Editing a minibinder against a phage distal tail protein

The target was a phage distal tail protein, or possibly one domain of it, from an uncultured Romboutsia species: MLVNNKNIDIFKCRCIKFTPNSSTYKNNSIVYTCNNINPFKGMNVEELRTVETIFIFYGSKENIQKNISRFIEEIKYSIVNIGSFYYEINIKTTSEPTVLTNNSCKLNLTFDLFNMYESEKSITINTSKTITINSPKPCYANLEILANTNVTEAVISINDTDITVNNIKGNETISIGSGKVLAGGKSKIEDVDIWEFPILRPGSNTIKVNREDVNVTVKYNERW

The starting design was a minibinder of 89 residues: QEFSRDQYIKILKAYIRRLDNGENLKKTLKLLEEHSKKFAIELGDEELYDRYDKLEKEGNPKSDEAIMKKFKKYKKIVTKVIKEVEENQ

The site centred on a stretch of the target running from a short helix, bearing Ile189 and Glu190, into a loop bearing Asp193, Ile194, Trp195 and Phe197. Tyr140, Ser178 and Gly179 lay in nearby loops, and Glu153, Thr164 and Val181 in strands. The binder met this mixture of nonpolar and acidic side chains with its N-terminal loop and first two helices. All structures and outcomes here are a model's predictions, plausible but untested by experiment. Each design was compared with the baseline, the best design up to that point.

The first design changed alanine 14 to serine and arginine 18 to proline, both in the binder's first helix, and predicted affinity fell sharply. Ala14 had rested against the target's Glu190, while Arg18 hydrogen-bonded to that residue's backbone and formed a salt bridge with Asp193. The variant could not be placed reliably on the target. Proline can make neither of arginine's interactions and tends to break helices, so it is the likelier culprit, though the edits were not separated.

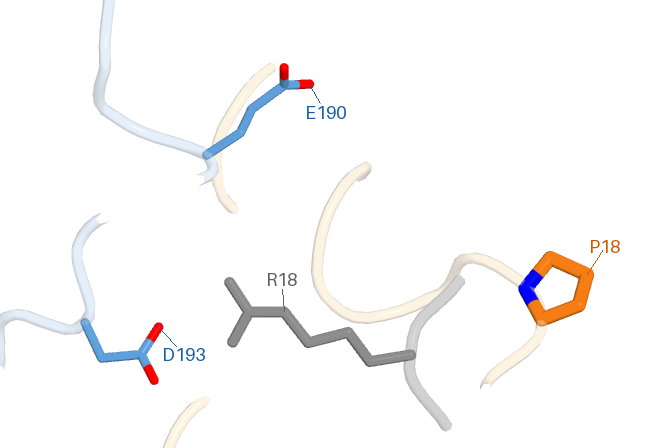
Arginine 18 to proline near the target's Glu190 and Asp193, overlaid on the earlier pose, with the old side chain gray, the new one orange and target residues blue. The close-ups each come from a single predicted structure, whose polar contacts are dashed; some don't hold up in repeat predictions, and the text doesn't count them.

Changing glutamate 34 to alanine, in the second helix, left predicted affinity about where it was. Both side chains lay against the target's Trp195, so the carboxylate apparently added little. The starting design remained the baseline.

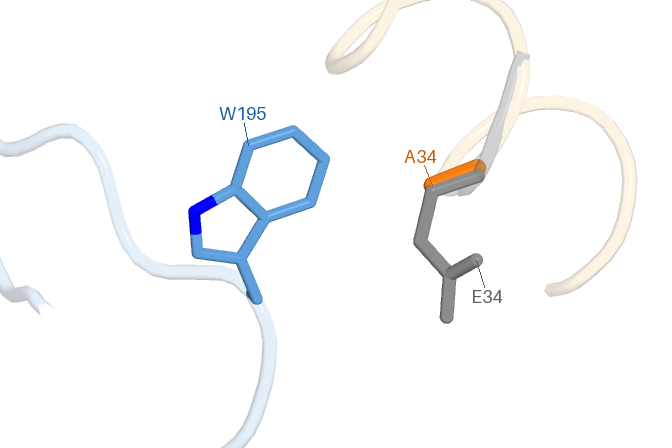
Glutamate 34 to alanine beside the target's Trp195.

One turn earlier in that helix, leucine 31 to isoleucine was predicted to impair binding severely. Leu31 had packed against the target's Asp193 and Trp195, and with isoleucine no dependable complex emerged. The two residues are equal in size and similarly nonpolar, which points to shape: isoleucine branches closer to the backbone and may have fitted poorly.

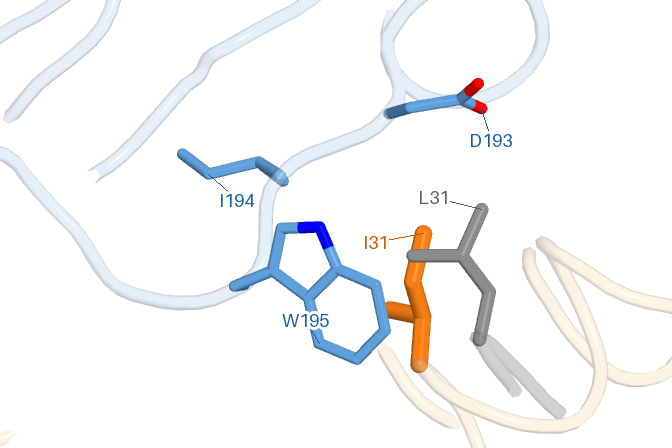
Leucine 31 to isoleucine with the target's Asp193, Ile194 and Trp195.

Lysine 10 to glutamine in the first helix, paired with lysine 27 to leucine in the second, made the modelled interaction much weaker. Lys10 had leaned on the target's Ile189, and Lys27 had a hydrogen bond to Thr164 and a salt bridge to Asp193. The variant's pose was uncertain. Leucine cannot make those polar contacts, and both edits removed positive charge facing an acidic site, so either could have contributed.

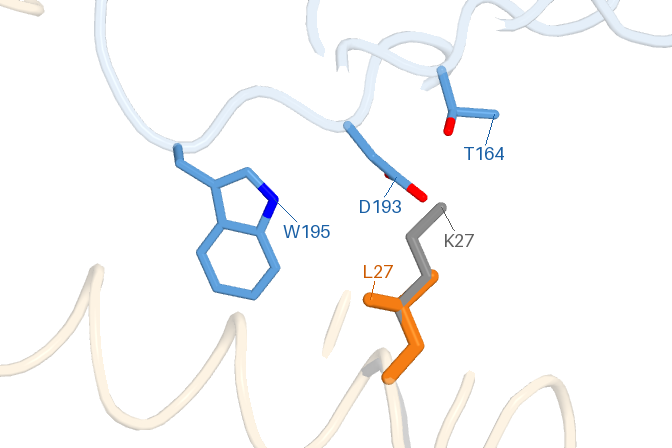
Lysine 27 to leucine, overlaid on the earlier pose, near the target's Thr164, Asp193 and Trp195.

The next design combined glutamate 2 to proline, in the N-terminal loop, with leucine 31 to arginine. Predicted affinity dropped steeply, again without a trustworthy pose. Glu2 had only grazed the target's Gly179 and Phe197. Arginine might seem a good partner for Asp193, but it put a long, charged side chain where leucine had also met Trp195. That is a plausible cause, although the proline cannot be excluded.

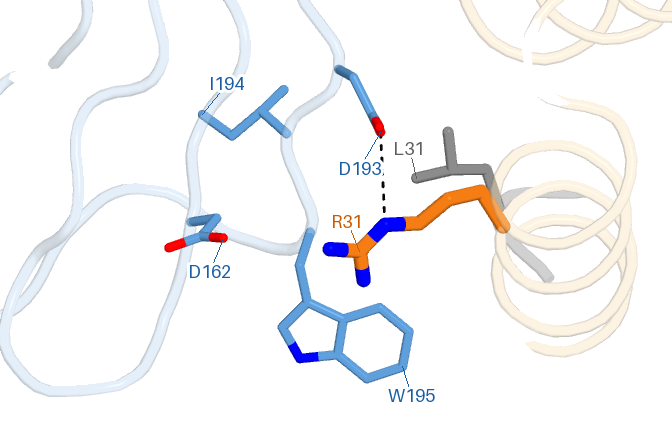
Leucine 31 to arginine among the target's Asp162, Asp193, Ile194 and Trp195.

With leucine 31 to tyrosine alone, the modelled interaction became far weaker. Tyrosine kept the contacts with the target's Asp193 and Trp195 and also reached Ile194, so the contacts do not explain the result. Taken with the isoleucine and arginine variants, it suggested a position that wanted leucine's particular size and shape.

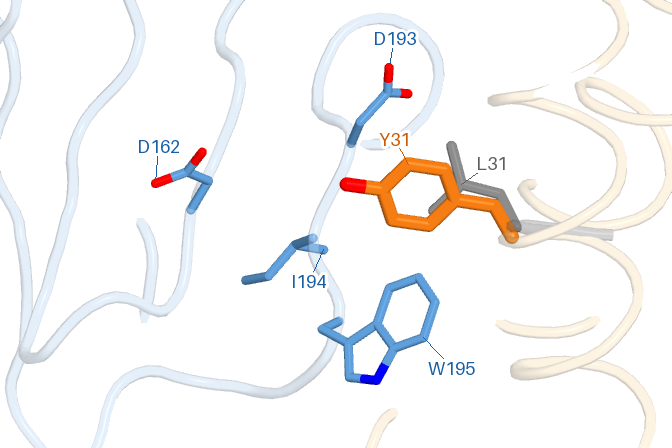
Leucine 31 to tyrosine among the target's Asp162, Asp193, Ile194 and Trp195.

Phenylalanine 3 to histidine, in the N-terminal loop, together with leucine 31 to isoleucine, was predicted to impair binding greatly. Phe3 had sat on a nonpolar patch formed by the target's Ile189, Ile194 and Phe197, and the variant had no convincing placement. A polar ring would seem ill suited to that patch, but Ile31 had caused a similar predicted loss by itself, so the histidine's effect could not be read.

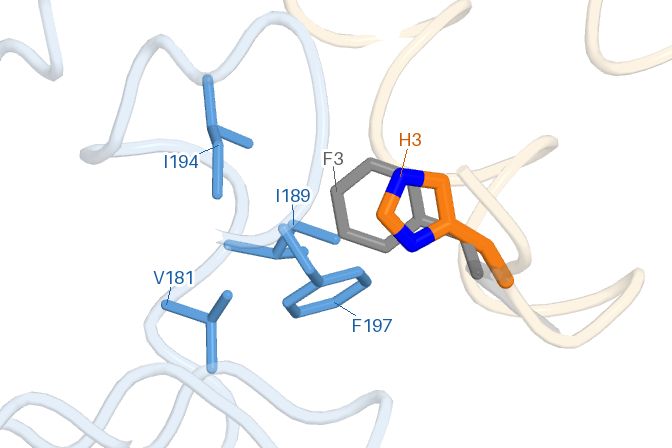
Phenylalanine 3 to histidine, overlaid on the earlier pose, with the target's Val181, Ile189, Ile194 and Phe197.

Another design changed glutamine 1 to serine at the N-terminus and tyrosine 8 to arginine in the first helix, and predicted affinity rose. Ser1 kept the backbone hydrogen bond to the target's Tyr140 but gave up glutamine's contacts with Ser178, Gly179 and Phe197. Tyr8 had made no consistent contact, whereas Arg8 lay against Trp195, as arginine's flat, charged end often does with aromatic rings.

The surroundings rearranged too. The binder's Lys30, Leu31 and Glu34 lost touch with Trp195, while Phe3 gained it, along with the target's Val181 and Glu196. A better seating of the tryptophan may explain the gain, though neither edit was tested alone. Both were carried forward in the new baseline.

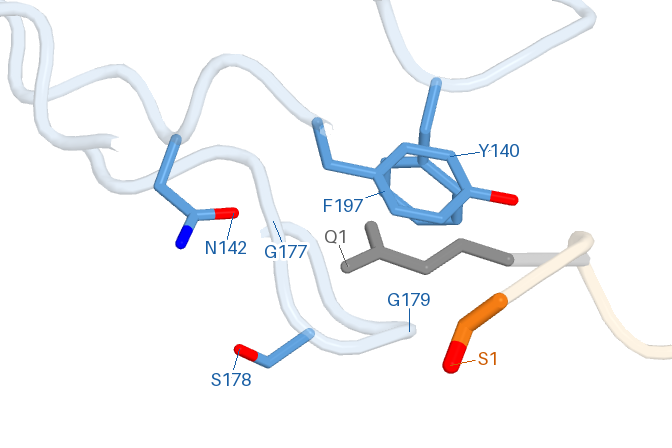
Glutamine 1 to serine near the target's Tyr140, Ser178, Gly179 and Phe197.

Changing the new arginine 8 to lysine weakened the modelled interaction. Lysine kept the positive charge and still touched the target's Trp195, so these features alone were apparently not enough. Arginine's planar guanidinium group, with its greater capacity for hydrogen bonding, probably suited the site better, and Arg8 stayed.

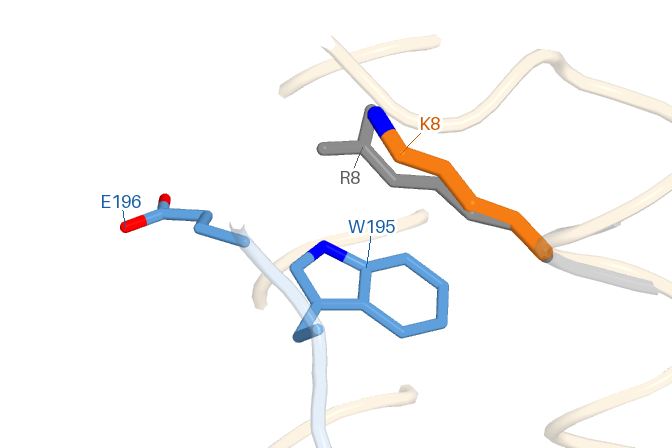
Arginine 8 to lysine beside the target's Trp195 and Glu196.

Glutamate 2 to histidine with alanine 14 to glycine made no appreciable difference to predicted binding. Position 2 stayed at the fringe, brushing the target's Phe197 and now Glu196, and glycine largely lost alanine's packing on Glu190. Elsewhere the binder's Ile11 reached Ile194, Tyr15 settled against Asp193 and Arg17 hydrogen-bonded to the Glu190 backbone, while Lys27 lost its packing on Thr164. These shifts may have cancelled out, and neither edit was kept.

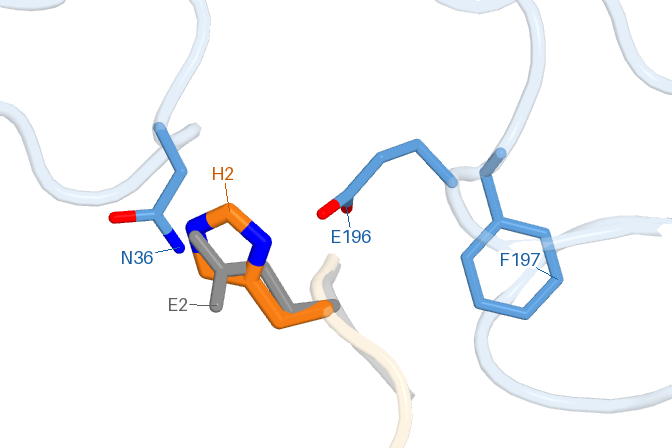
Glutamate 2 to histidine near the target's Asn36, Glu196 and Phe197.

Glutamine 7 to leucine in the first helix, combined with lysine 27 to tryptophan, brought a large fall in predicted affinity. Leu7 still packed on the target's Ile189 but could not repeat glutamine's hydrogen bond to the Gly179 backbone. In this baseline Lys27 formed a salt bridge with Glu153 and a hydrogen bond with Thr164, and tryptophan traded them for a hydrogen bond to Asp193. The binder's Phe3 also came away from Val181 and Ile189. Both edits removed polar anchors, so the loss could not be assigned to one.

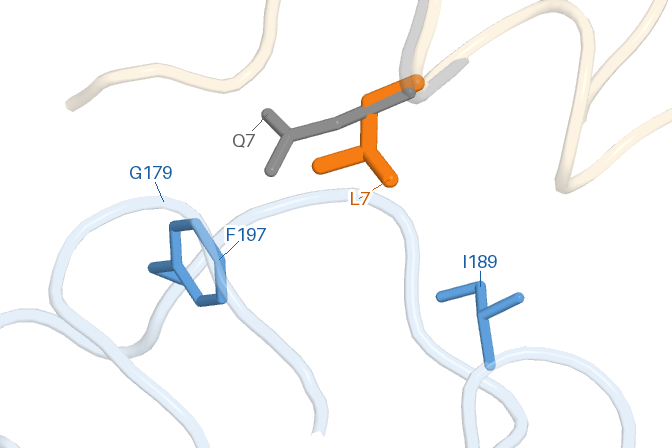
Glutamine 7 to leucine near the target's Gly179, Ile189 and Phe197, with the earlier binder overlaid on the new pose.

Further along the first helix, tyrosine 15 to glutamine was predicted to impair binding. Tyr15 had only skimmed the target's Asp193 and Ile194, and glutamine skimmed Asp193 alone. The binder's Asn24 even gained a hydrogen bond to Glu153. These small changes do not account for the outcome, though the ring may have helped support the binder's own helices.

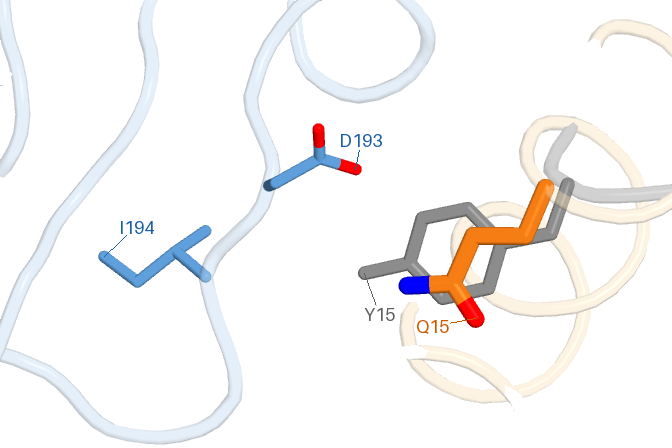
Tyrosine 15 to glutamine beside the target's Asp193 and Ile194.

When phenylalanine 3 to leucine was paired with isoleucine 11 to glutamine, in the first helix, predicted affinity held roughly steady. Leu3 kept the target's Ile194, Trp195 and Phe197 but let go of Val181, Ile189 and Glu196. Gln11 retained isoleucine's contact with Ile189, packed on Ile194 and hydrogen-bonded to the backbone of Val192 and Ile194. However, both position 11 and the neighbouring Leu12 lost Trp195. The new hydrogen bonds came with no net benefit, and the baseline stood.

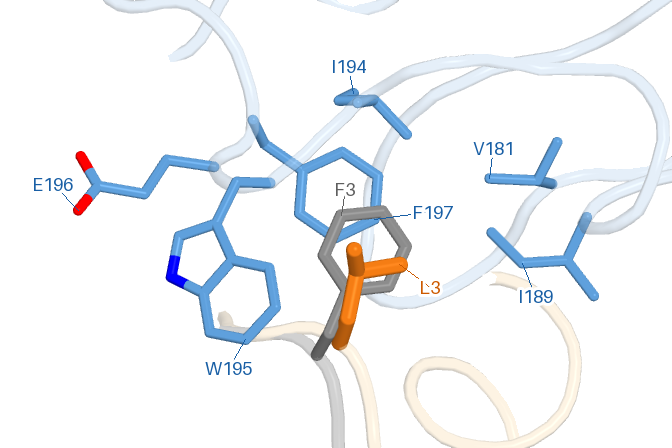
Phenylalanine 3 to leucine amid the target's Val181, Ile189, Ile194, Trp195, Glu196 and Phe197.

Glutamate 2 to histidine on its own left the modelled interaction essentially unchanged. Either residue made only glancing contact with the target's Phe197. This also suggested that Gly14, its earlier partner, had had little effect.

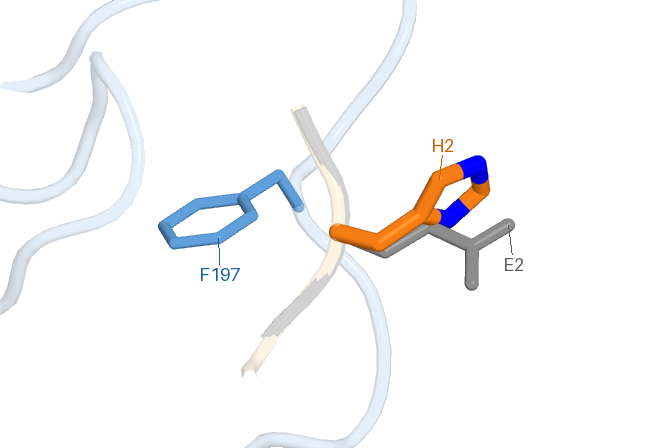
Glutamate 2 to histidine beside the target's Phe197.

Phenylalanine 3 to leucine on its own was predicted to improve binding. As before, leucine kept to the target's Ile194, Trp195 and Phe197, a smaller footprint than the ring's. This time the binder's Glu2 packed on Tyr140 and hydrogen-bonded to it and to the Phe197 backbone, while Ser1 lost its bond to Tyr140. The smaller side chain may have let the loop settle more favourably. The comparison also implied that Gln11 had earlier offset this gain, perhaps by loosening the packing around Trp195. Leu3 joined the baseline.

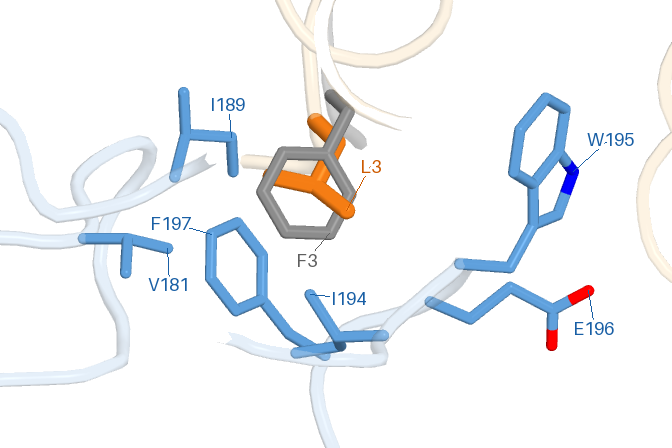
Phenylalanine 3 to leucine with the target's Val181, Ile189 and Ile194 through Phe197.

Lysine 10 to isoleucine with alanine 14 to histidine lowered predicted affinity. Position 10 shifted from the target's Ile189 to Glu190, and His14 packed on Glu190 and hydrogen-bonded to its backbone. Meanwhile the binder's Arg18 lost its bond to that same backbone, and Glu2 lost its bond to Phe197. Histidine may have displaced an existing interaction, or the missing lysine may have mattered. Neither edit was retained.

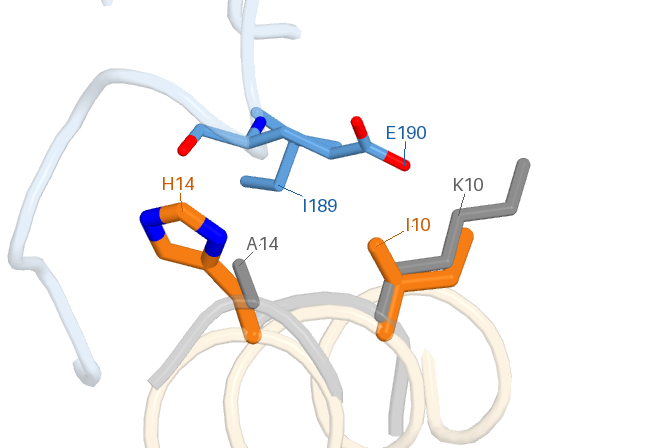
Lysine 10 to isoleucine and alanine 14 to histidine against the target's Ile189 and Glu190.

The best design overall carried glutamine 1 to serine, phenylalanine 3 to leucine and tyrosine 8 to arginine. Its interface was modelled with confidence, and its predicted affinity was far above that of the start. Its sequence was: SELSRDQRIKILKAYIRRLDNGENLKKTLKLLEEHSKKFAIELGDEELYDRYDKLEKEGNPKSDEAIMKKFKKYKKIVTKVIKEVEENQ

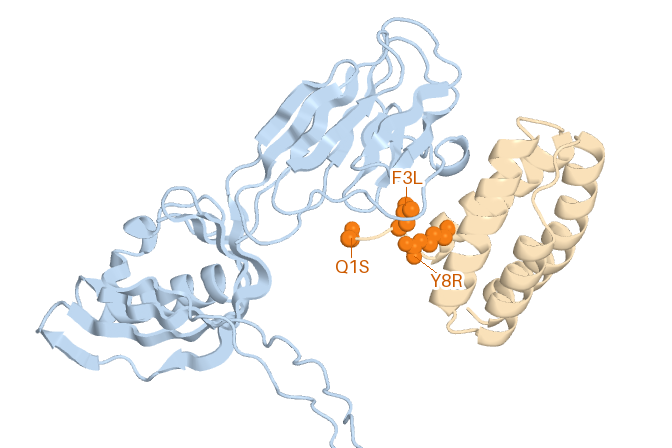
The final complex, with the target pale blue, the binder pale orange and the side chains that differ from the start as orange spheres.

For this target, the predictions favour a binder that encloses Trp195 and covers the nonpolar patch beside it. In the best design, the binder's Leu3, Arg8, Ile11, Leu12, His35, Lys38 and Phe39 surrounded the tryptophan, and Arg8 also hydrogen-bonded to its backbone. Arginine was preferred to lysine at position 8, leucine to phenylalanine at 3, and apparently isoleucine to glutamine at 11.

Around that core, the predictions favour positive charges facing the target's acids: Arg17 at Glu190, Arg18 at Asp193 and Lys27 at Glu153. They also support keeping Gln7 bonded to the Gly179 backbone and Lys10 against Ile189, although the evidence for positions 7, 10, 18 and 27 came only from paired edits. Position 14 seemed best left small, and positions 2 and 34 tolerated histidine and alanine in the baselines where those were tried. The predictions argue against replacing Leu31, even with isoleucine, against exchanging Tyr15 for glutamine, and against putting proline in the first helix or bulky nonpolar residues in place of the polar anchors.